Scientist: The starting design is a 90-residue helical minibinder against a MarR family transcriptional regulator from Streptomyces.

Target: MPSPSPYPELETLQQRISKLPHLKQNVVMTYAILGGLEHSVERTAADLAELIGVPAPHFSRARRELADAGWLEHTHSEGQVKFYRLGDTATGRKIVVPLRTRPTA

Starting design: MNVPEAKRLILRARRKGLEAAAEEDFEEVERALRTLSDIFAWLLRQLDATDDPRRKRAYLRMMLLAFEAHKEVLEEGERRAEEARRRRGQ

Predicted complex (target, then binder):
Amino acid sequence: MPSPSPYPELETLQQRISKLPHLKQNVVMTYAILGGLEHSVERTAADLAELIGVPAPHFSRARRELADAGWLEHTHSEGQVKFYRLGDTATGRKIVVPLRTRPTA
Amino acid sequence: MNVPEAKRLILRARRKGLEAAAEEDFEEVERALRTLSDIFAWLLRQLDATDDPRRKRAYLRMMLLAFEAHKEVLEEGERRAEEARRRRGQ
Repeated sequence: MPSPSPYPELETLQQRISKLPHLKQNVVMTYAILGGLEHSVERTAADLAELIGVPAPHFSRARRELADAGWLEHTHSEGQVKFYRLGDTATGRKIVVPLRTRPTA
Repeated sequence: MNVPEAKRLILRARRKGLEAAAEEDFEEVERALRTLSDIFAWLLRQLDATDDPRRKRAYLRMMLLAFEAHKEVLEEGERRAEEARRRRGQ
């Protein structure tokens, strides 16, 4: 059957992000490729936008929305420049906490 | 191998993998996936080895392409394999 990916954590991440819009999928995967599963990605928004090939405002909006949803995590800032890594939604470290209205199996 | 050659190889492997899945030739699907994985690994090594932003952009974009191609071939291969299993011995 299909051979495994050389980066099984990236394949798992691909499945998790499959319902995100394409730009957001590319942003998450870019962070993962640059080591964001293991550490902060030390690249500016302008640098990453250029690497991906999208306008910086589009990148910044997508990054902010991804961070709000837990896919990225702000790690630190240097002045006005913010740096991120992959967050708990992306890594699967988010503990599933039963909501009061959600049944448990 | 260089970036234009990597792109051609990615697209060829994607095409071959999707065609193989449609023909239920799962050995050939696996070969296409291995090709895509090998190209991805090569690209990652190139990305890590350069500080040139233009080269980094080119390698990253090809990695995203290879990753998407791998996903497409894998998902189609799995879909067709499940269908084949249902026909054989549900």

How does it sit?

Colleague: The predictions cannot place it reliably on the target. Every structure and binding outcome here is computed, not measured. Each round is compared with the parent, the best design so far.

Scientist: Take R to M at position 57, in the binder's third helix, with no known contacts yet. Is predicted binding up, down or flat?

Colleague: Down. Methionine removes a positive charge, but without a dependable pose I can't tie the loss to any contact.

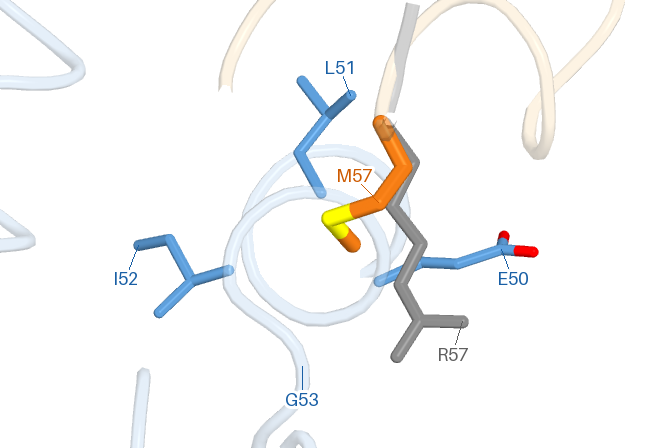
R to M at position 57, with the old side chain gray, the new one orange and target E50, L51, I52 and G53 blue. Here and below, any dashes link polar atoms that lie close in one sampled model; some don't hold up in repeat predictions, and the text doesn't count them.

Scientist: Does F to Y at position 67, on the same helix, cost us anything?

Colleague: Yes, predicted binding is weaker. The binder remains unplaced. An added hydroxyl could be costly to bury, though that is a guess.

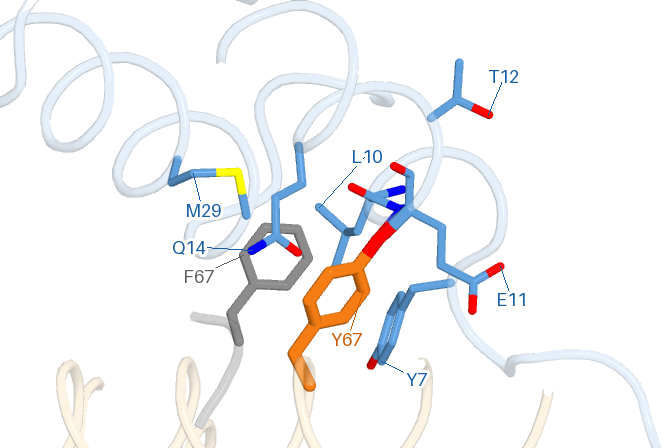
F to Y at position 67, with target Y7, L10, Q14 and M29.

Scientist: Is L to Y at position 64, a turn away, predicted to improve on the parent?

Colleague: No, it's a step backward. Tyrosine is bulkier and more polar, but no reliable structure shows whether either matters.

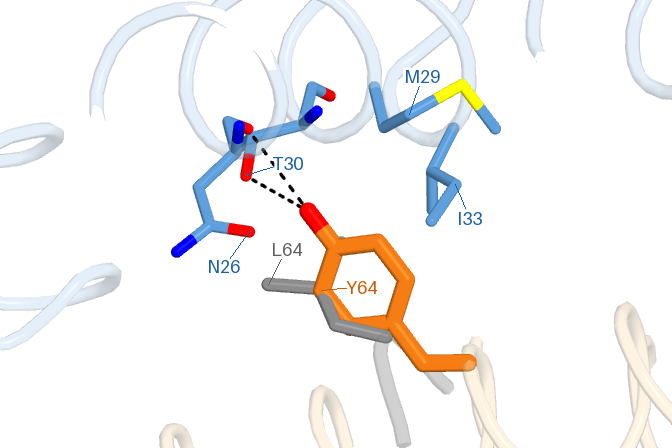
L to Y at position 64, with target N26, M29, T30 and I33.

Scientist: Would you expect R to N at position 34, in the second helix, to loosen the hold?

Colleague: Yes, it's expected to loosen. The placement stays uncertain; asparagine's poor fit in helices might contribute.

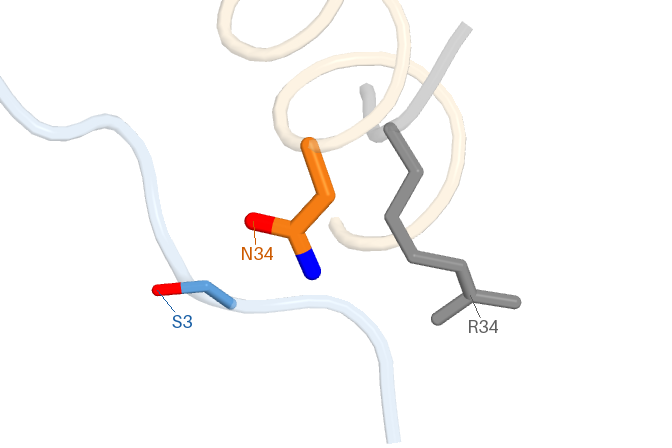
R to N at position 34, with target S3.

Scientist: If we make R to Y at position 57 and H to Y at position 70, both in the third helix, do we lose affinity?

Colleague: Yes, predicted affinity falls. Neither tyrosine has trustworthy contacts, and I can't separate their effects.

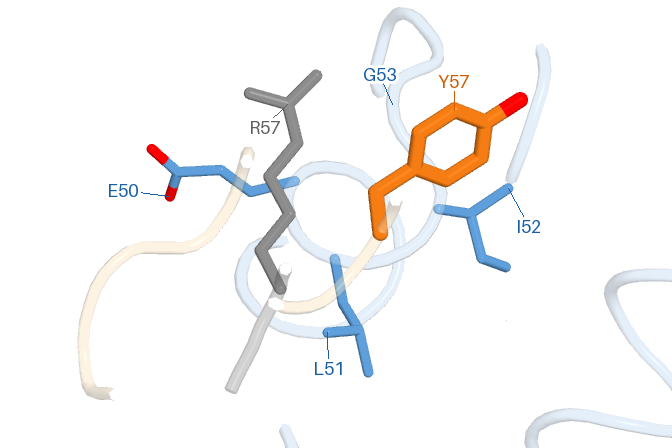
R to Y at position 57, with target E50, L51, I52 and G53.

Scientist: On that helix again, L to P at position 64 with K to R at position 71: up, down or flat?

Colleague: Down in the predictions, with no settled pose. Proline may disrupt the helix, but this round doesn't isolate it.

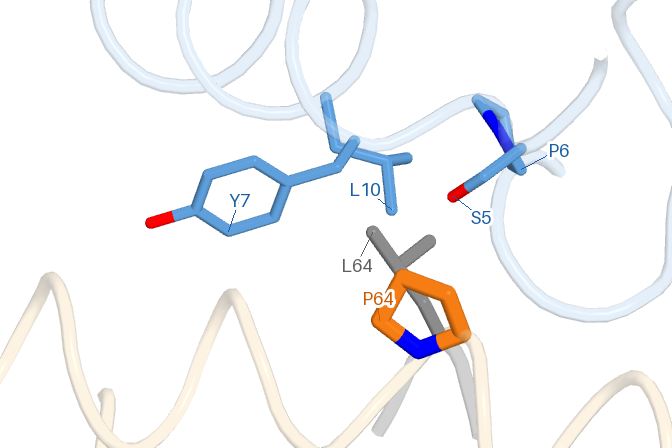
L to P at position 64, with the old binder laid onto the new pose beside target S5, P6, Y7 and L10.

Scientist: Does R to S at position 34 cost anything?

Colleague: No, predicted binding holds, still without a clear pose. Serine also drops the charge, so that alone seems not to explain asparagine's result.

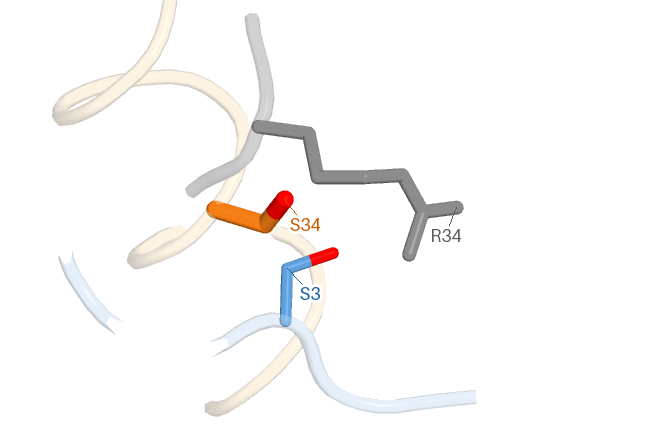
R to S at position 34, with target S3.

Scientist: Is L to W at position 44, in the second helix, a predicted improvement?

Colleague: No, roughly equal. The large aromatic ring leaves the docking unresolved.

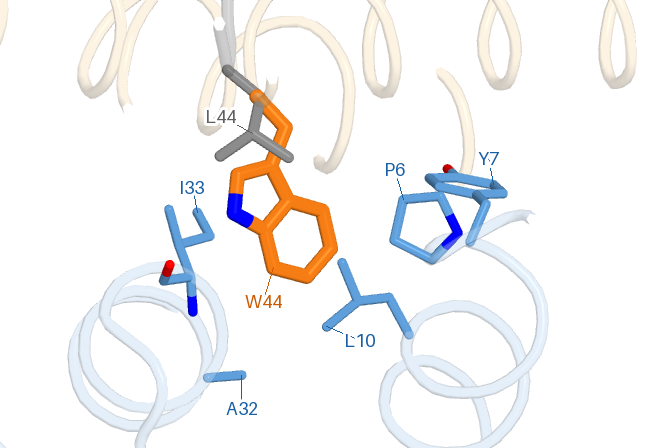
L to W at position 44, with target P6, Y7, L10 and I33.

Scientist: Would A to I at position 81, late in the third helix, loosen the hold?

Colleague: No, the modelled hold is about the same. Isoleucine finds no consistent partner on the target. The starting design remains the parent.

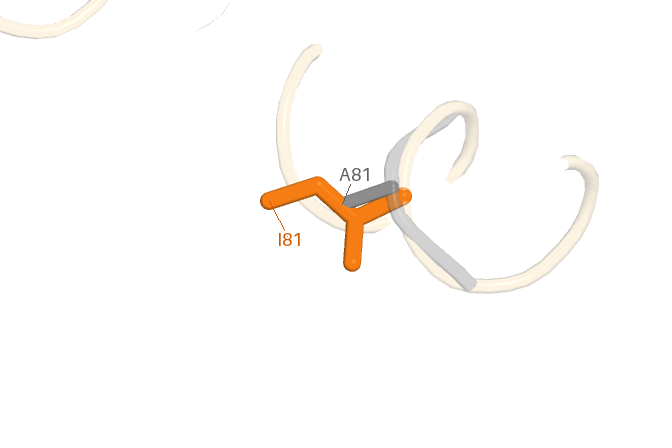
A to I at position 81, with the old binder laid onto the new pose and no target residue near enough to draw.

Scientist: The binder's E68, in the third helix, has no assignable contacts either. With E to H at position 68, do we lose affinity?

Colleague: No, predicted affinity rises greatly, and this becomes the parent. H68 rests against target H22 and Q25 and hydrogen-bonds to N26. A ring offering both packing and hydrogen bonding probably suits this polar patch better than a carboxylate.

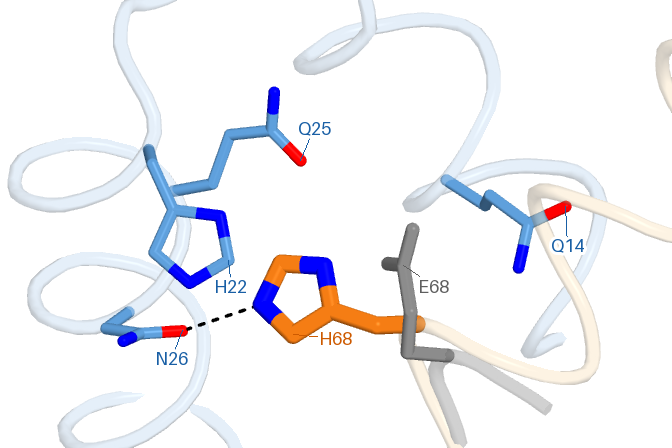
E to H at position 68, with target Q14, H22, Q25 and N26.

Scientist: In this parent, nearby K71 lies against target Q14 and S18. K to T at position 71: up, down or flat?

Colleague: Predicted binding is up, and the mutation is carried forward. T71 hydrogen-bonds to target Q14, and the binder shifts. A shorter polar side chain may let the helices settle together better.

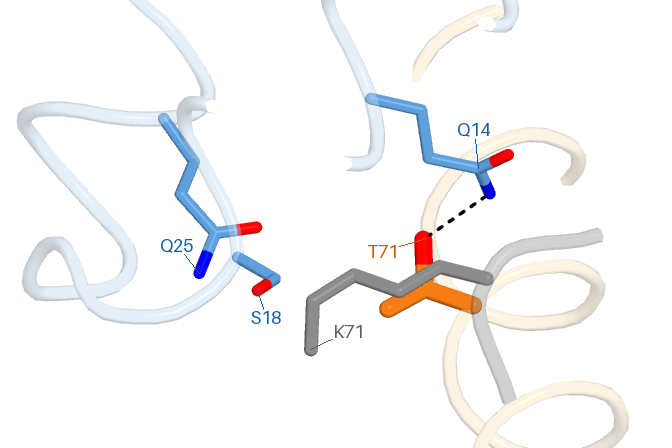
K to T at position 71, with target Q14, S18 and Q25.

Scientist: The binder's R61 hydrogen-bonds to the backbone of target E50 and L51, while its L64 touches target N26. Does R to G at position 61 with L to M at position 64 cost anything?

Colleague: Yes, a great deal of predicted binding, and the pose becomes unreliable. Glycine cannot make those side-chain bonds and may weaken the third helix, though methionine could share the blame.

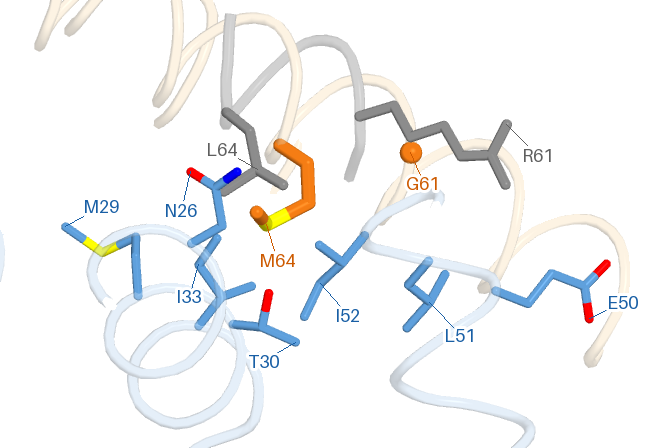
R to G at position 61 and L to M at position 64, with target N26, M29, E50, L51 and I52.

Scientist: In the second helix, E30 touches target M1 and L44 touches target Y7. Is E to R at position 30 with L to E at position 44 a predicted improvement?

Colleague: No, roughly equal, so the parent stays. R30 still meets M1, and E44 lies against Y7 and hydrogen-bonds to it. These target loop residues may be exposed enough to accept varied partners.

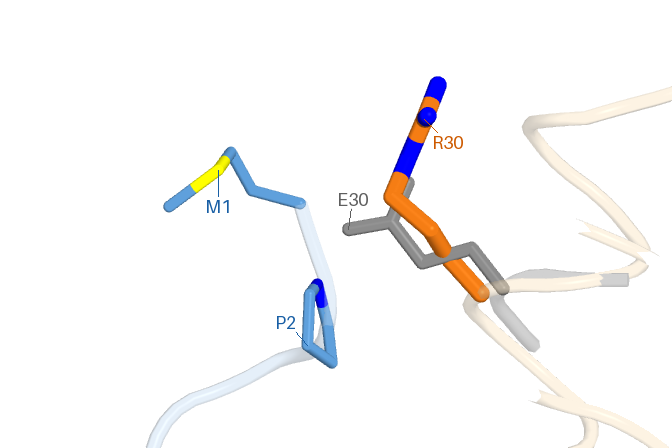
E to R at position 30, with target M1 and P2.

Scientist: The binder's H68 contacts target H22, Q25 and N26. Would H to N at position 68 loosen the hold?

Colleague: Yes, the predicted hold loosens sharply. Asparagine keeps the N26 hydrogen bond but loses the packing against H22 and Q25. The binder moves: its F40 leaves target M29, its L60 meets target I33, and its R61 trades the backbone bonds for a salt bridge to target E50. The hydrogen bond apparently isn't enough without the ring.

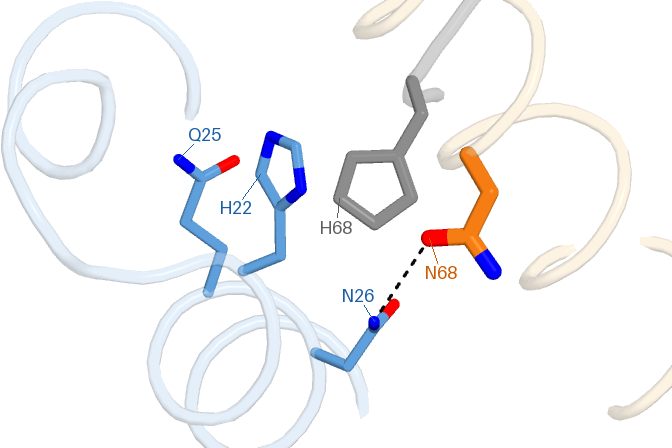
H to N at position 68, with target H22, Q25 and N26.

Scientist: Early in the third helix, P53 has no lasting contact and K56 grazes target R43. With P to E at position 53 and K to I at position 56, do we lose affinity?

Colleague: No, we gain predicted affinity, and both mutations join the parent. E53 forms a salt bridge with R43, while I56 brushes target R43 and L51. The binder's L60 exchanges target L34 for I33 and I52, and its H68 adds packing against target N26. Adding a negative charge and removing a positive one near R43 plausibly helps, but neither mutation is tested alone.

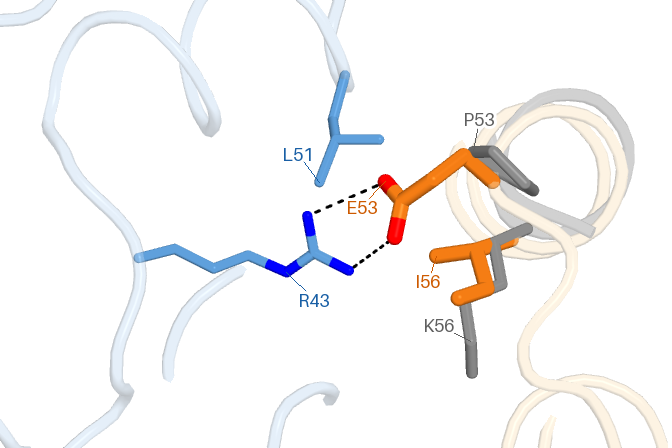
P to E at position 53 and K to I at position 56, with target R43 and L51.

Scientist: The binder's E30 now only skims target M1 and P2. E to R at position 30 by itself: up, down or flat?

Colleague: Flat in the predictions, so it isn't kept. R30 has no stable partner, and the binder's H68 loses its packing against target N26. Position 30 seems peripheral.

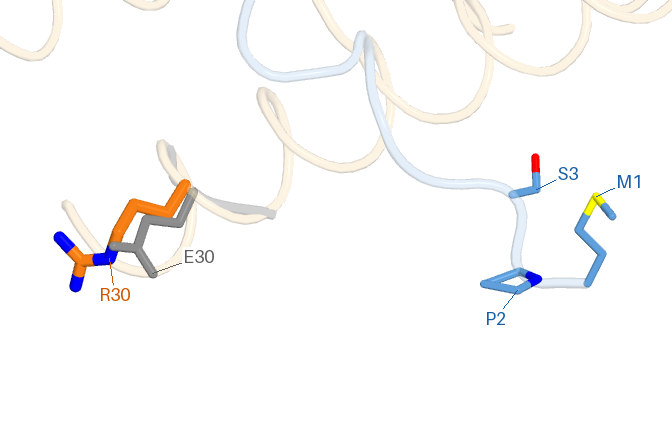
E to R at position 30, with target M1, P2 and S3.

Scientist: Further along the third helix, L74 touches target P2 and E78 touches target M1. Does L to W at position 74 with E to V at position 78 cost anything?

Colleague: No, predicted binding holds, and the parent stays. W74 still meets P2, while V78 makes no persistent contact. The binder's E75 gains a hydrogen bond to target S18, and its H68 loses packing against target N26. These changes may be minor or may cancel.

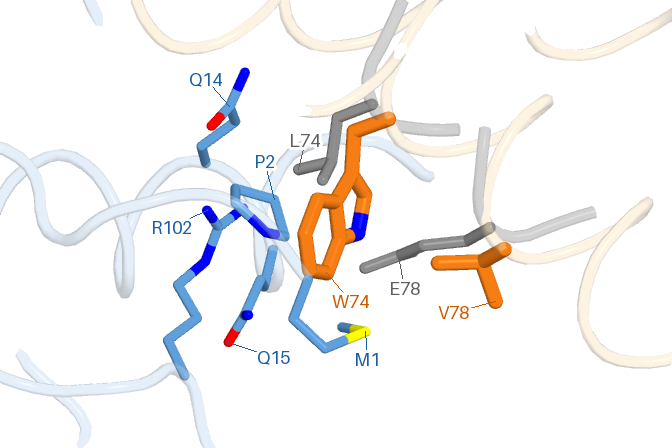
L to W at position 74 and E to V at position 78, with target M1, P2, Q14 and Q15.

Scientist: Which design is best overall?

Colleague: The one with P to E at position 53, K to I at position 56, E to H at position 68 and K to T at position 71. It is predicted to bind far better than the start, with a confidently modelled interface.

Final design: MNVPEAKRLILRARRKGLEAAAEEDFEEVERALRTLSDIFAWLLRQLDATDDERRIRAYLRMMLLAFHAHTEVLEEGERRAEEARRRRGQ

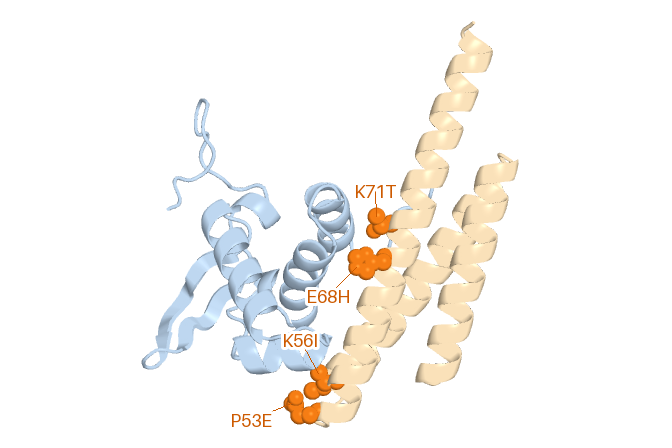
The final complex, with the target pale blue, the binder pale orange and side chains that differ from the start as orange spheres.

Scientist: What does this target want from a binder?

Colleague: The predictions favor an interface carried mainly by the third helix. The clearest preference is histidine at 68, packing and hydrogen-bonding in the target's H22, Q25 and N26 patch. Threonine at 71 joins the binder's H70 in bonding to target Q14.

They also favor a hydrophobic middle, with binder F40, L60, M63, L64 and F67 covering target L10, I17, M29, I33 and I52. Beside it, binder R57 pairs with target E50, binder R61 bonds to the nearby target backbone, and glutamate at 53 with isoleucine at 56 suits target R43.

Binder positions 30, 44, 74 and 78 look tolerant of the mutations tried. The predictions argue against glutamate or asparagine at 68 and against glycine at 61 paired with methionine at 64. With less structural support, they also disfavor asparagine at 34, tyrosine at 64 or 67, and giving up arginine at 57.